Biochemist: The target is a DUF1048 domain-containing protein from Nocardia wallacei: MGIRDIVEGKREWRAHMARVKSLPSDYQIVYQEMQKYFFKVGPVELADGSLLSGVVDFFEEGVADGKGVMELIGDDVAAFCDDLIKDSPTYADIYQAAAREATPGTK

The starting design is a 70-residue minibinder: SNLSIKERVKILIRIIISIVGGTEYLEEILREVEEEDDDDDDDDAQYLLLILAHYVGENYPEVYPLFLQF

This is the structural model for those sequences.
Amino acid sequence: MGIRDIVEGKREWRAHMARVKSLPSDYQIVYQEMQKYFFKVGPVELADGSLLSGVVDFFEEGVADGKGVMELIGDDVAAFCDDLIKDSPTYADIYQAAAREATPGTK
Amino acid sequence: SNLSIKERVKILIRIIISIVGGTEYLEEILREVEEEDDDDDDDDAQYLLLILAHYVGENYPEVYPLFLQF
Repeated sequence: MGIRDIVEGKREWRAHMARVKSLPSDYQIVYQEMQKYFFKVGPVELADGSLLSGVVDFFEEGVADGKGVMELIGDDVAAFCDDLIKDSPTYADIYQAAAREATPGTK
Repeated sequence: SNLSIKERVKILIRIIISIVGGTEYLEEILREVEEEDDDDDDDDAQYLLLILAHYVGENYPEVYPLFLQF
């Protein structure tokens, strides 16, 4: 991965964020909460971009259906995020598993 | 509390480098953050945070908890 790849990735990210900024304001607020949550949790699938682009796809469908964002996802954003990534390992899970193997006898 | 996302990412990268060493890719990300224009939206800094988190998660998962505090 070189400097040219970072520049191209920035352009793709800007295009992605332009889609987000075109959403109604209630959707944008929730998107930012979801993005922040995913960065902290660190699901492995975050890296290929399909998780966040899929969220925007889903939100665009909700807008087209005339739904408010909380009508679409419910009132617990973290619970919705957890459901989306329930089958994806997180980097924290991988670290905790590795630490357990390195020190068998700790709980 | 008045630090921009760009400055917070820069600090985070430097902490990571101090723990795991300055790999070529970490130093490249740091260089990109240092070159960012203050007039840019936070989008570029968030992208650099994303690729930093991916790199750290793949190669140095033991320090990934640092992102919990970001």

Where do they meet?

Structural biologist: On a mostly helical surface. In binder helix 3, Tyr47 lies against target Gly9, Lys10 and Trp13, while Leu49 and Leu50 meet target Phe39. Binder helix 2 covers target Ile3 and Ile6, and Tyr64 in binder helix 4 sits by target Gly42 and Tyr91. Acidic binder residues pair with target Lys10, Arg14 and Lys21. All the structures and binding effects we discuss are computed, not measured.

Biochemist: The starting design is our incumbent, the one to beat. Before I order E36K+L68M+F70I, does it hurt binding?

Structural biologist: No, it is predicted to be essentially neutral, so the incumbent stays. Reversing the charge at binder loop position 36 removes a salt bridge to target Lys10, and Met68 in helix 4 only grazes target Lys40, where leucine packs. Position 70 makes no lasting contact either way. New packing against target Tyr91 and Tyr95 may offset the losses.

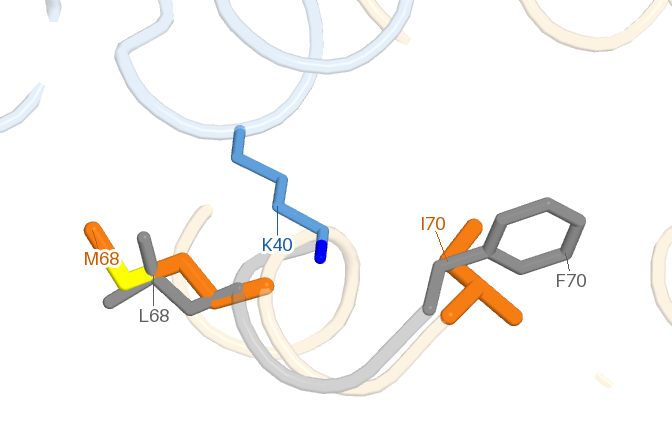
L68M and F70I, with old side chains in gray, new ones in orange and target Lys40 in blue. Each close-up shows one of several predicted models, with close polar atoms joined by dashes; the discussion ignores those that don't recur across predictions.

Biochemist: True or false: with E62D+F67Y+L68E, the design binds less well than the incumbent.

Structural biologist: True, the prediction is worse. Binder Asp62 keeps the loop's contact with target Tyr95, and position 67 still just brushes target Phe39. Glu68 gives up leucine's packing on target Lys40 without forming a salt bridge, a possible cause of the decline.

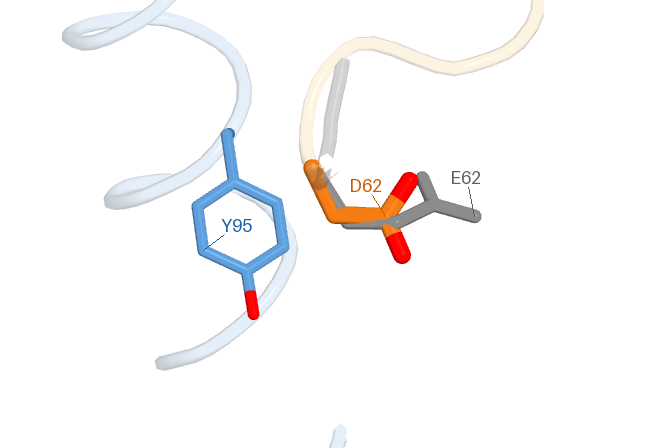
E62D beside target Tyr95.

Biochemist: Does E28M+D41W+Y47W compromise recognition of the target?

Structural biologist: Yes, predicted recognition suffers. In binder helix 2, Met28 keeps glutamate's packing but loses its hydrogen bond to the backbone of target Ile3. Binder Trp41 finds no steady partner. Trp47 touches the same residues as tyrosine, while neighboring Leu48 leaves target Lys10. No single mutation can be blamed.

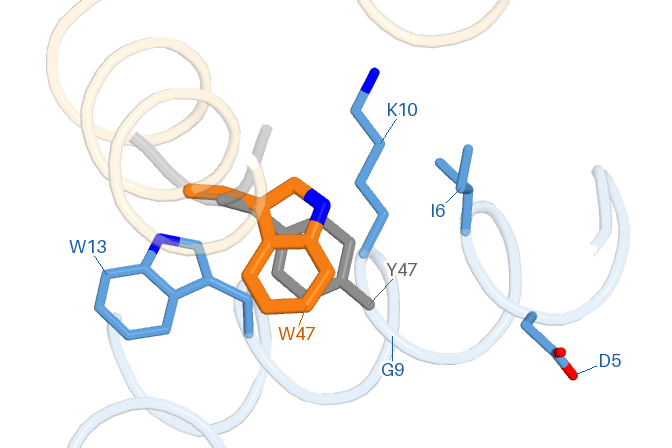
Y47W among target Ile6, Gly9, Lys10 and Trp13.

Biochemist: Before E32D+D44S+L49M goes on the order sheet, does it hurt binding?

Structural biologist: No, it is computed to be about level, and is not kept. The shorter binder Asp32 retains the salt bridge to target Lys10 but no longer reaches target Ile3 and Ile6. Ser44 replaces a salt bridge to target Arg14 with a hydrogen bond, while binder Asp41 takes up that charge pairing. Met49, like leucine, rests on target Phe39.

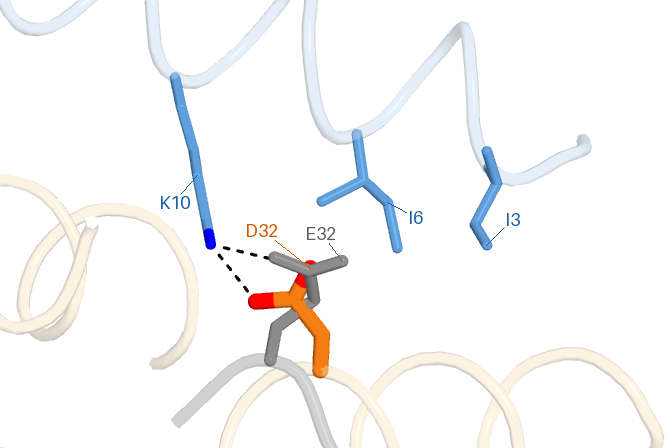
E32D near target Ile3, Ile6 and Lys10.

Biochemist: True or false: E28W+E32D+Y47H weakens binding.

Structural biologist: True, and the predicted loss is large. The binder cannot be placed reliably, so there are no new contacts to interpret. All these positions normally face the target's N-terminal stretch, where a bulky residue at 28 or a smaller, more polar ring at 47 might fit poorly.

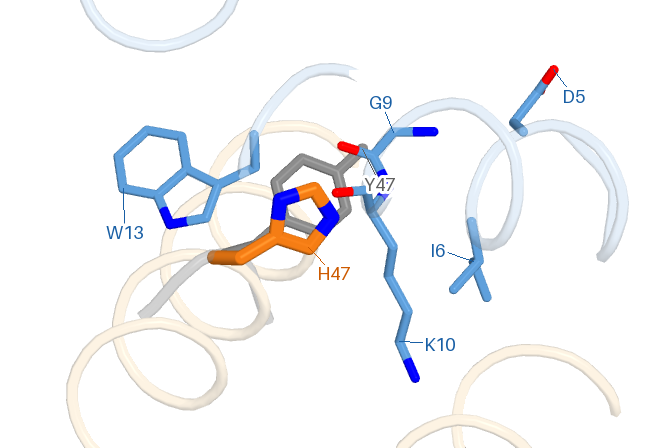
Y47H with target Ile6, Gly9, Lys10 and Trp13.

Biochemist: Does A53I compromise recognition?

Structural biologist: No, predicted recognition improves, and this becomes the incumbent. Ala53 in binder helix 3 hardly reaches target Tyr91, whereas isoleucine packs against target Phe39. Binder Tyr64 also gains contact with target Val41 and a hydrogen bond to the backbone of target Lys40. The larger hydrophobic side chain probably fills spare room beside the phenylalanine ring.

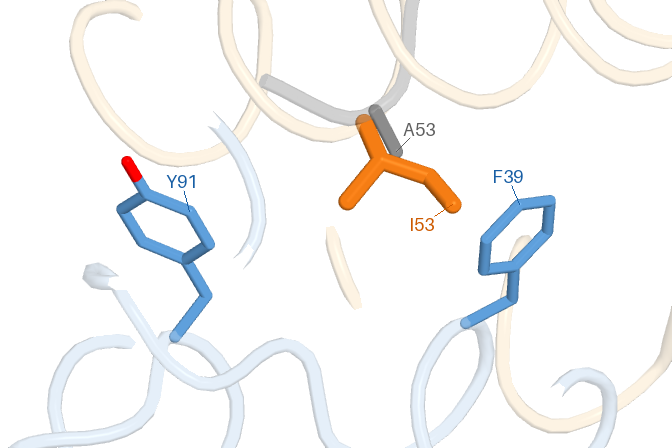
A53I with target Phe39 and Tyr91.

Biochemist: Before I order Y25R+L48Q+F67W on top of that, does it hurt binding?

Structural biologist: Yes, modelled binding suffers. Binder Arg25 now packs against target Ile6, and Trp67 hydrogen-bonds to the backbone of target Phe39. But polar Gln48 loses leucine's packing on target Lys10, and binder Glu32 leaves target Ile6. Those losses may outweigh the gains.

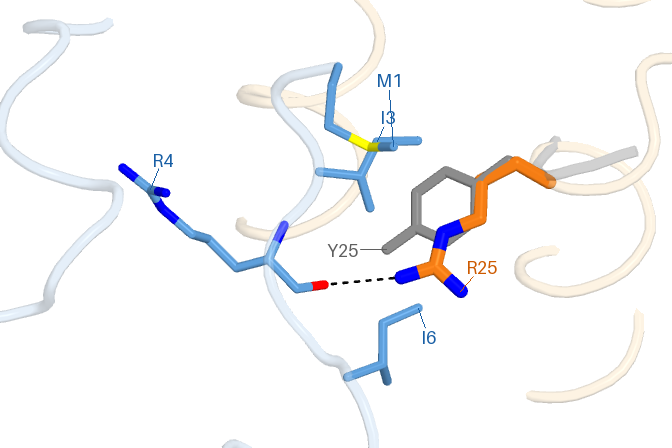
Y25R near target Met1, Ile3, Arg4 and Ile6.

Biochemist: True or false: Y25R+Y47F+E58Q falls short of the incumbent.

Structural biologist: False; it is expected to bind about as well, so the incumbent stands. Binder Phe47 keeps tyrosine's packing, and Arg25 only skims the target. Gln58 in helix 3 stays against target Tyr91 without glutamate's hydrogen bond. That bond and the hydroxyl at 47 both look dispensable here.

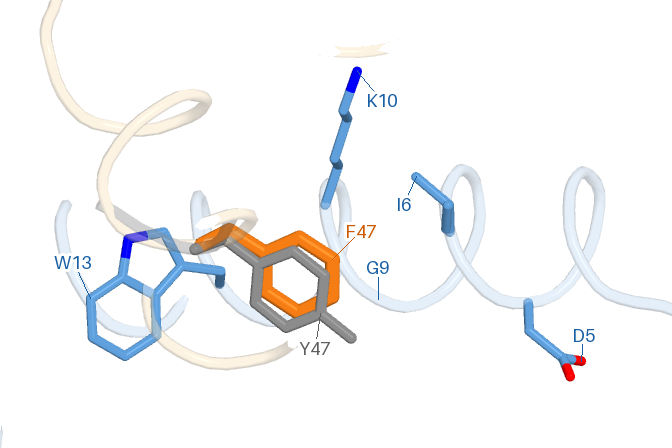
Y47F among target Ile6, Gly9, Lys10 and Trp13.

Biochemist: Does D44S+L48W+I51F compromise recognition?

Structural biologist: Yes, severely in the prediction. Binder Ser44 loses the salt bridge to target Arg14 and hydrogen-bonds to target Lys10. Trp48 and Phe51 both put large rings against target Ile6, while binder Glu32 loses its hold on target Ile6 and Lys10. Since D44S is tolerated in another combination, I suspect crowding.

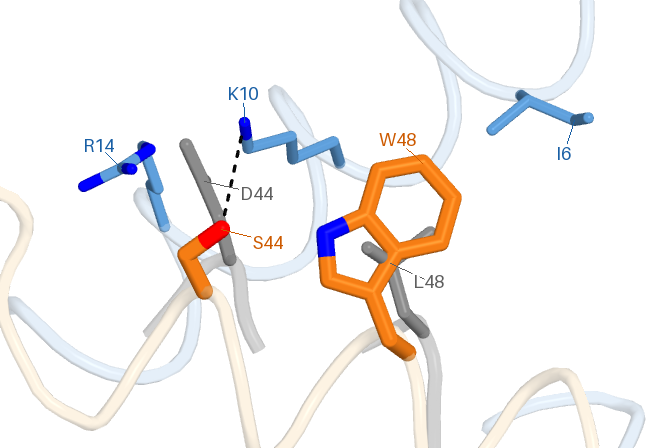
D44S and L48W with target Ile6, Lys10 and Arg14.

Biochemist: If I order D43F+L49F+L68M, will binding suffer?

Structural biologist: Yes, it is predicted to. In binder helix 3, Phe43 keeps the backbone hydrogen bond to target Trp13 but trades the salt bridge with target Lys21 for packing. Phe49 stays on target Phe39, and Met68 shifts from target Lys40 to Ala92. Extra packing may not repay the lost charge pair.

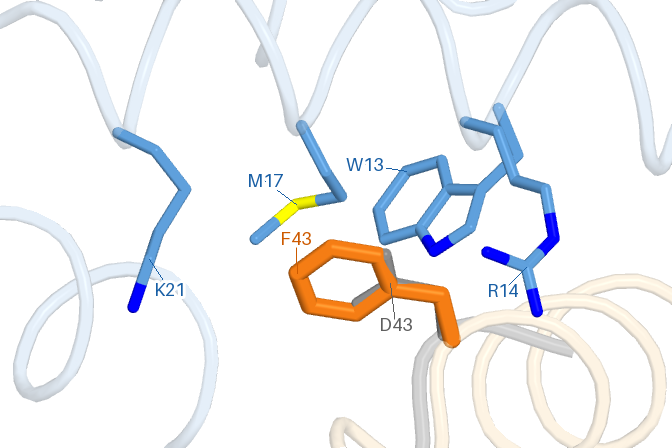
D43F beside target Trp13, Arg14, Met17 and Lys21.

Biochemist: True or false: D44E+E58Q+Y64V binds less well than the incumbent.

Structural biologist: True, by a wide computed margin. Binder Tyr64 hydrogen-bonds to the target backbone at Phe39, Lys40 and Gly42; valine, short and without a hydroxyl, only touches target Tyr91. Binder Gln58 disengages too, while Glu44 bridges to target Lys10 and Arg14. Losing the tyrosine is the likeliest cause.

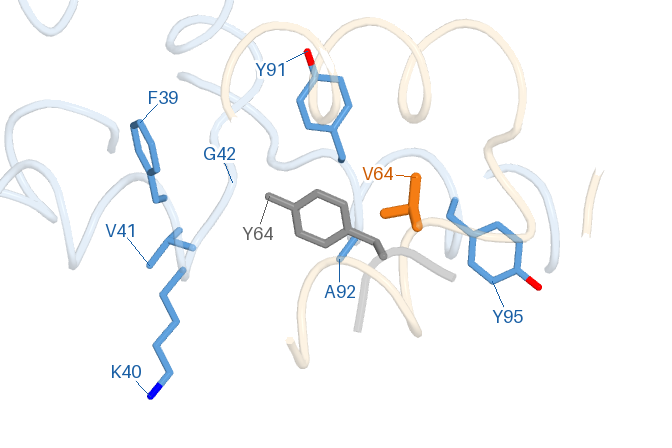
Y64V with target Phe39, Lys40, Gly42 and Tyr91.

Biochemist: Does Y25R+E32S+D37E compromise recognition?

Structural biologist: No, modelled recognition improves, and all three mutations join A53I in the incumbent. In binder helix 2, Arg25 forms a salt bridge with target Asp5, where tyrosine scarcely meets the target. Ser32 gives up packing on target Ile6 and a bridge to target Lys10, and loop position 37 stays unengaged. The new pair may help, but it is absent from the earlier Y25R designs, so arginine alone cannot take the credit.

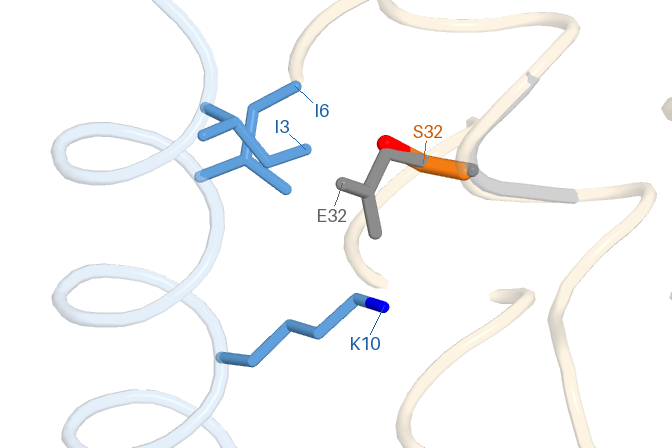
E32S near target Ile3, Ile6 and Lys10.

Biochemist: Before I add Y47F alone to the order, does it hurt binding?

Structural biologist: No, the prediction is essentially neutral, and tyrosine stays. Phenylalanine still covers target Gly9, Lys10 and Trp13, and also meets target Ile6. With only the hydroxyl removed, this suggests the ring does the work.

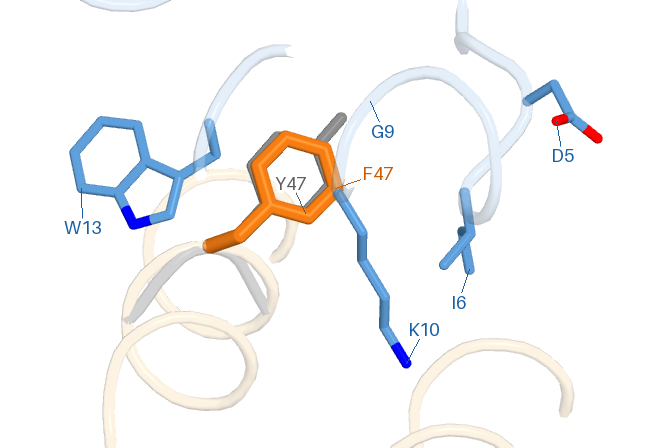
Y47F with target Asp5, Ile6, Gly9, Lys10 and Trp13.

Biochemist: True or false: I51A+E58K+F67A weakens binding.

Structural biologist: True, predicted binding is far poorer. Binder Ala51 cannot reach target Ile6, and Lys58 loses both the hydrogen bond and the packing with target Tyr91. Binder Tyr64, though unchanged, loses its hydrogen bonds to the target backbone. Perhaps binder Phe67, itself hardly touching the target, helps position it.

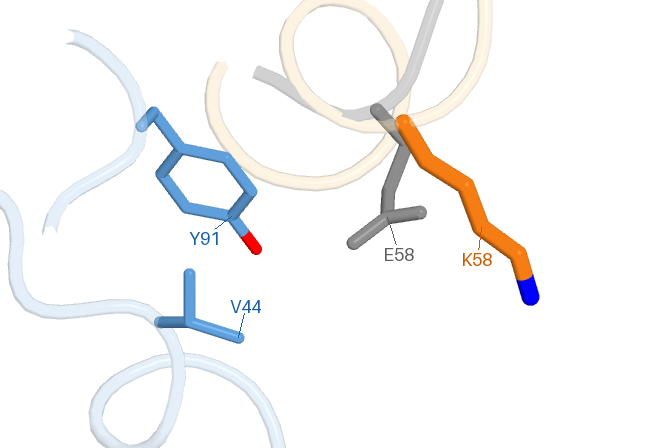
E58K beside target Val44 and Tyr91.

Biochemist: Does D44T+Y64L+L68K compromise recognition?

Structural biologist: Yes, the computed drop is large. Binder Leu64 touches target Tyr91 but cannot supply tyrosine's hydrogen bonds. Lys68 loses contact with target Lys40, possibly through charge repulsion, and Thr44 holds target Arg14 by a hydrogen bond in place of a salt bridge.

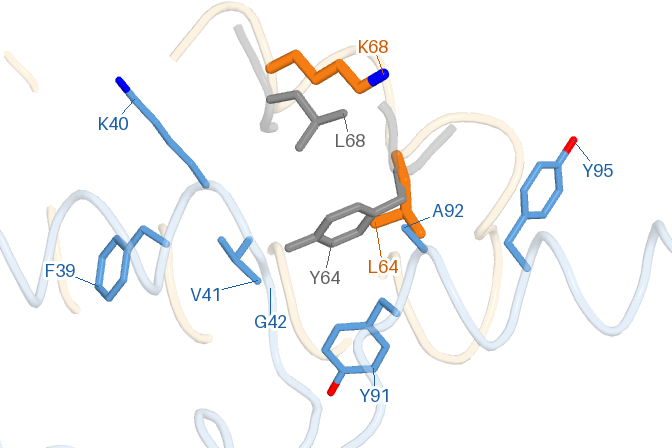
Y64L and L68K with target Phe39, Lys40, Gly42 and Tyr91.

Biochemist: And before I order D43S+Y64L+L68F, does that hurt binding?

Structural biologist: Yes, binding is expected to suffer badly. Binder Phe68 preserves packing on target Lys40, but Leu64 again lacks the bonds to the target backbone, and binder Glu58 leaves target Tyr91. Ser43 also loses target Met17 and Lys21. Every design replacing Tyr64 fares far worse, though none changes it alone.

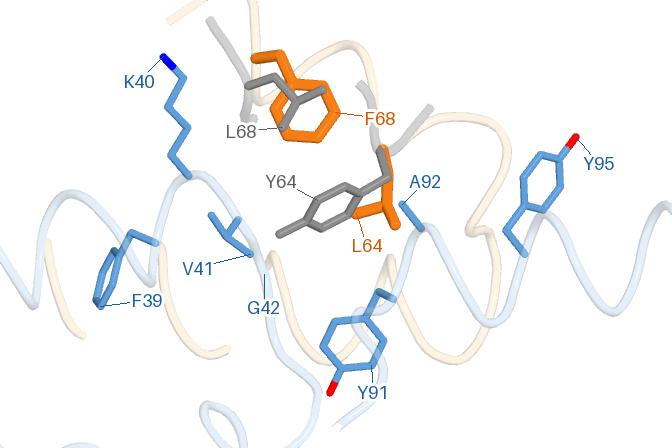
Y64L and L68F with target Phe39, Lys40, Gly42 and Tyr91.

Biochemist: True or false: with Y47M, the design no longer binds as well as the incumbent.

Structural biologist: True, it is predicted to bind far less well. Methionine touches the same target residues as phenylalanine does, Ile6, Gly9, Lys10 and Trp13, so the contacts do not explain it. My inference is that a flat, rigid ring covers the surface over the glycine in a way a flexible chain cannot.

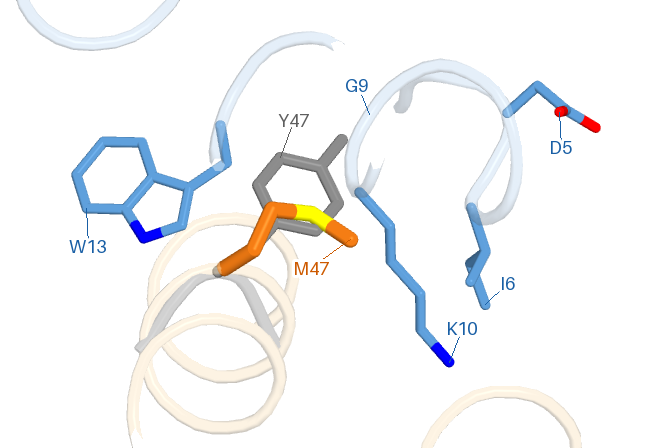
Y47M among target Ile6, Gly9, Lys10 and Trp13.

Biochemist: Does E58Q alone compromise recognition?

Structural biologist: No, predicted recognition is about the same, and glutamate stays. Glutamine loses the hydrogen bond to target Tyr91 but still lies against it, so neither that bond nor the negative charge seems to contribute much.

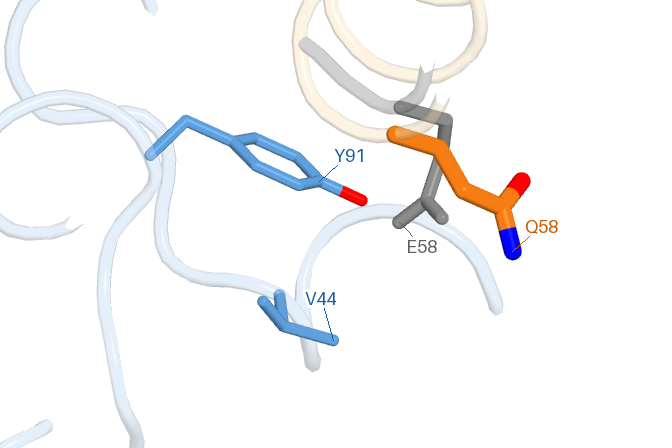
E58Q beside target Val44 and Tyr91.

Biochemist: Before I put I53V+P61L+L68F on the order sheet, does it hurt binding?

Structural biologist: No, it is predicted to help, and becomes the incumbent. Pro61 in the binder loop only grazes target Ile94 and Tyr95; leucine packs against both and against target Tyr91. Val53 keeps the contact with target Phe39, and Phe68 moves from target Lys40 to Ala92. Fuller coverage of this hydrophobic patch is a plausible reason, although the mutations are not separated.

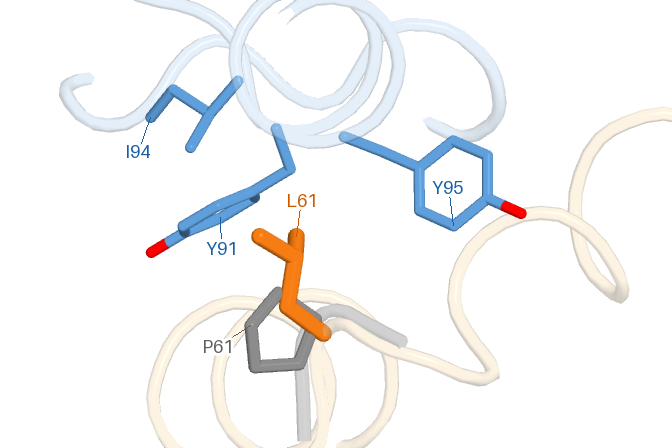
P61L with target Tyr91, Ile94 and Tyr95.

Biochemist: Which design is best overall?

Structural biologist: That one, which carries Y25R+E32S+D37E+A53V+P61L+L68F relative to the start. It is predicted to bind far better than the starting design, with a confidently modelled interface: SNLSIKERVKILIRIIISIVGGTERLEEILRSVEEEEDDDDDDDAQYLLLILVHYVGENYLEVYPLFFQF

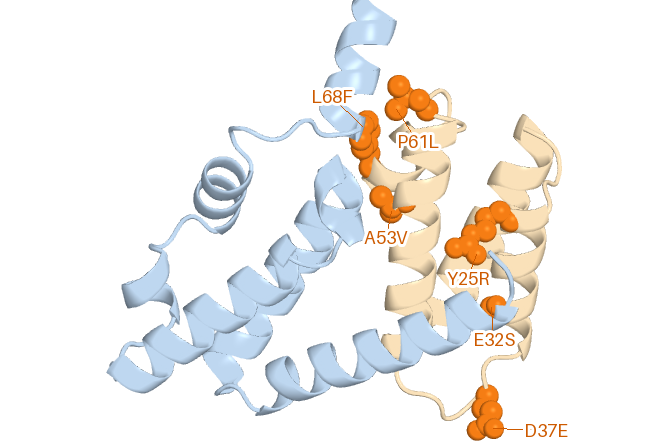
The whole final complex, with the target pale blue, the binder pale orange and side chains that differ from the start as orange spheres.

Biochemist: So what does this target want from a binder?

Structural biologist: The predictions favor aromatic anchors at binder positions 47 and 64: tyrosine or phenylalanine at 47, over target Gly9, Lys10 and Trp13, and tyrosine at 64, hydrogen-bonding to the target backbone around Phe39 to Gly42. Between them, they favor hydrophobic side chains on target Phe39, with leucines at 49 and 50 and isoleucine or valine at 53. The best design adds Leu61 and Phe68 against the target's Tyr91 to Tyr95 patch, and keeps aspartates at 43 and 44 opposite target Lys21 and Arg14.

Binder positions 32 and 36 look more forgiving, and 58 accepts glutamine. The salt bridge from binder Arg25 does not persist in the final model, so I would not rely on it. The predictions argue against methionine at 47 and, from combined mutations only, against tryptophan or histidine there, aliphatic residues at 64, large rings at both 48 and 51, and trimming 51 and 67 to alanine alongside lysine at 58.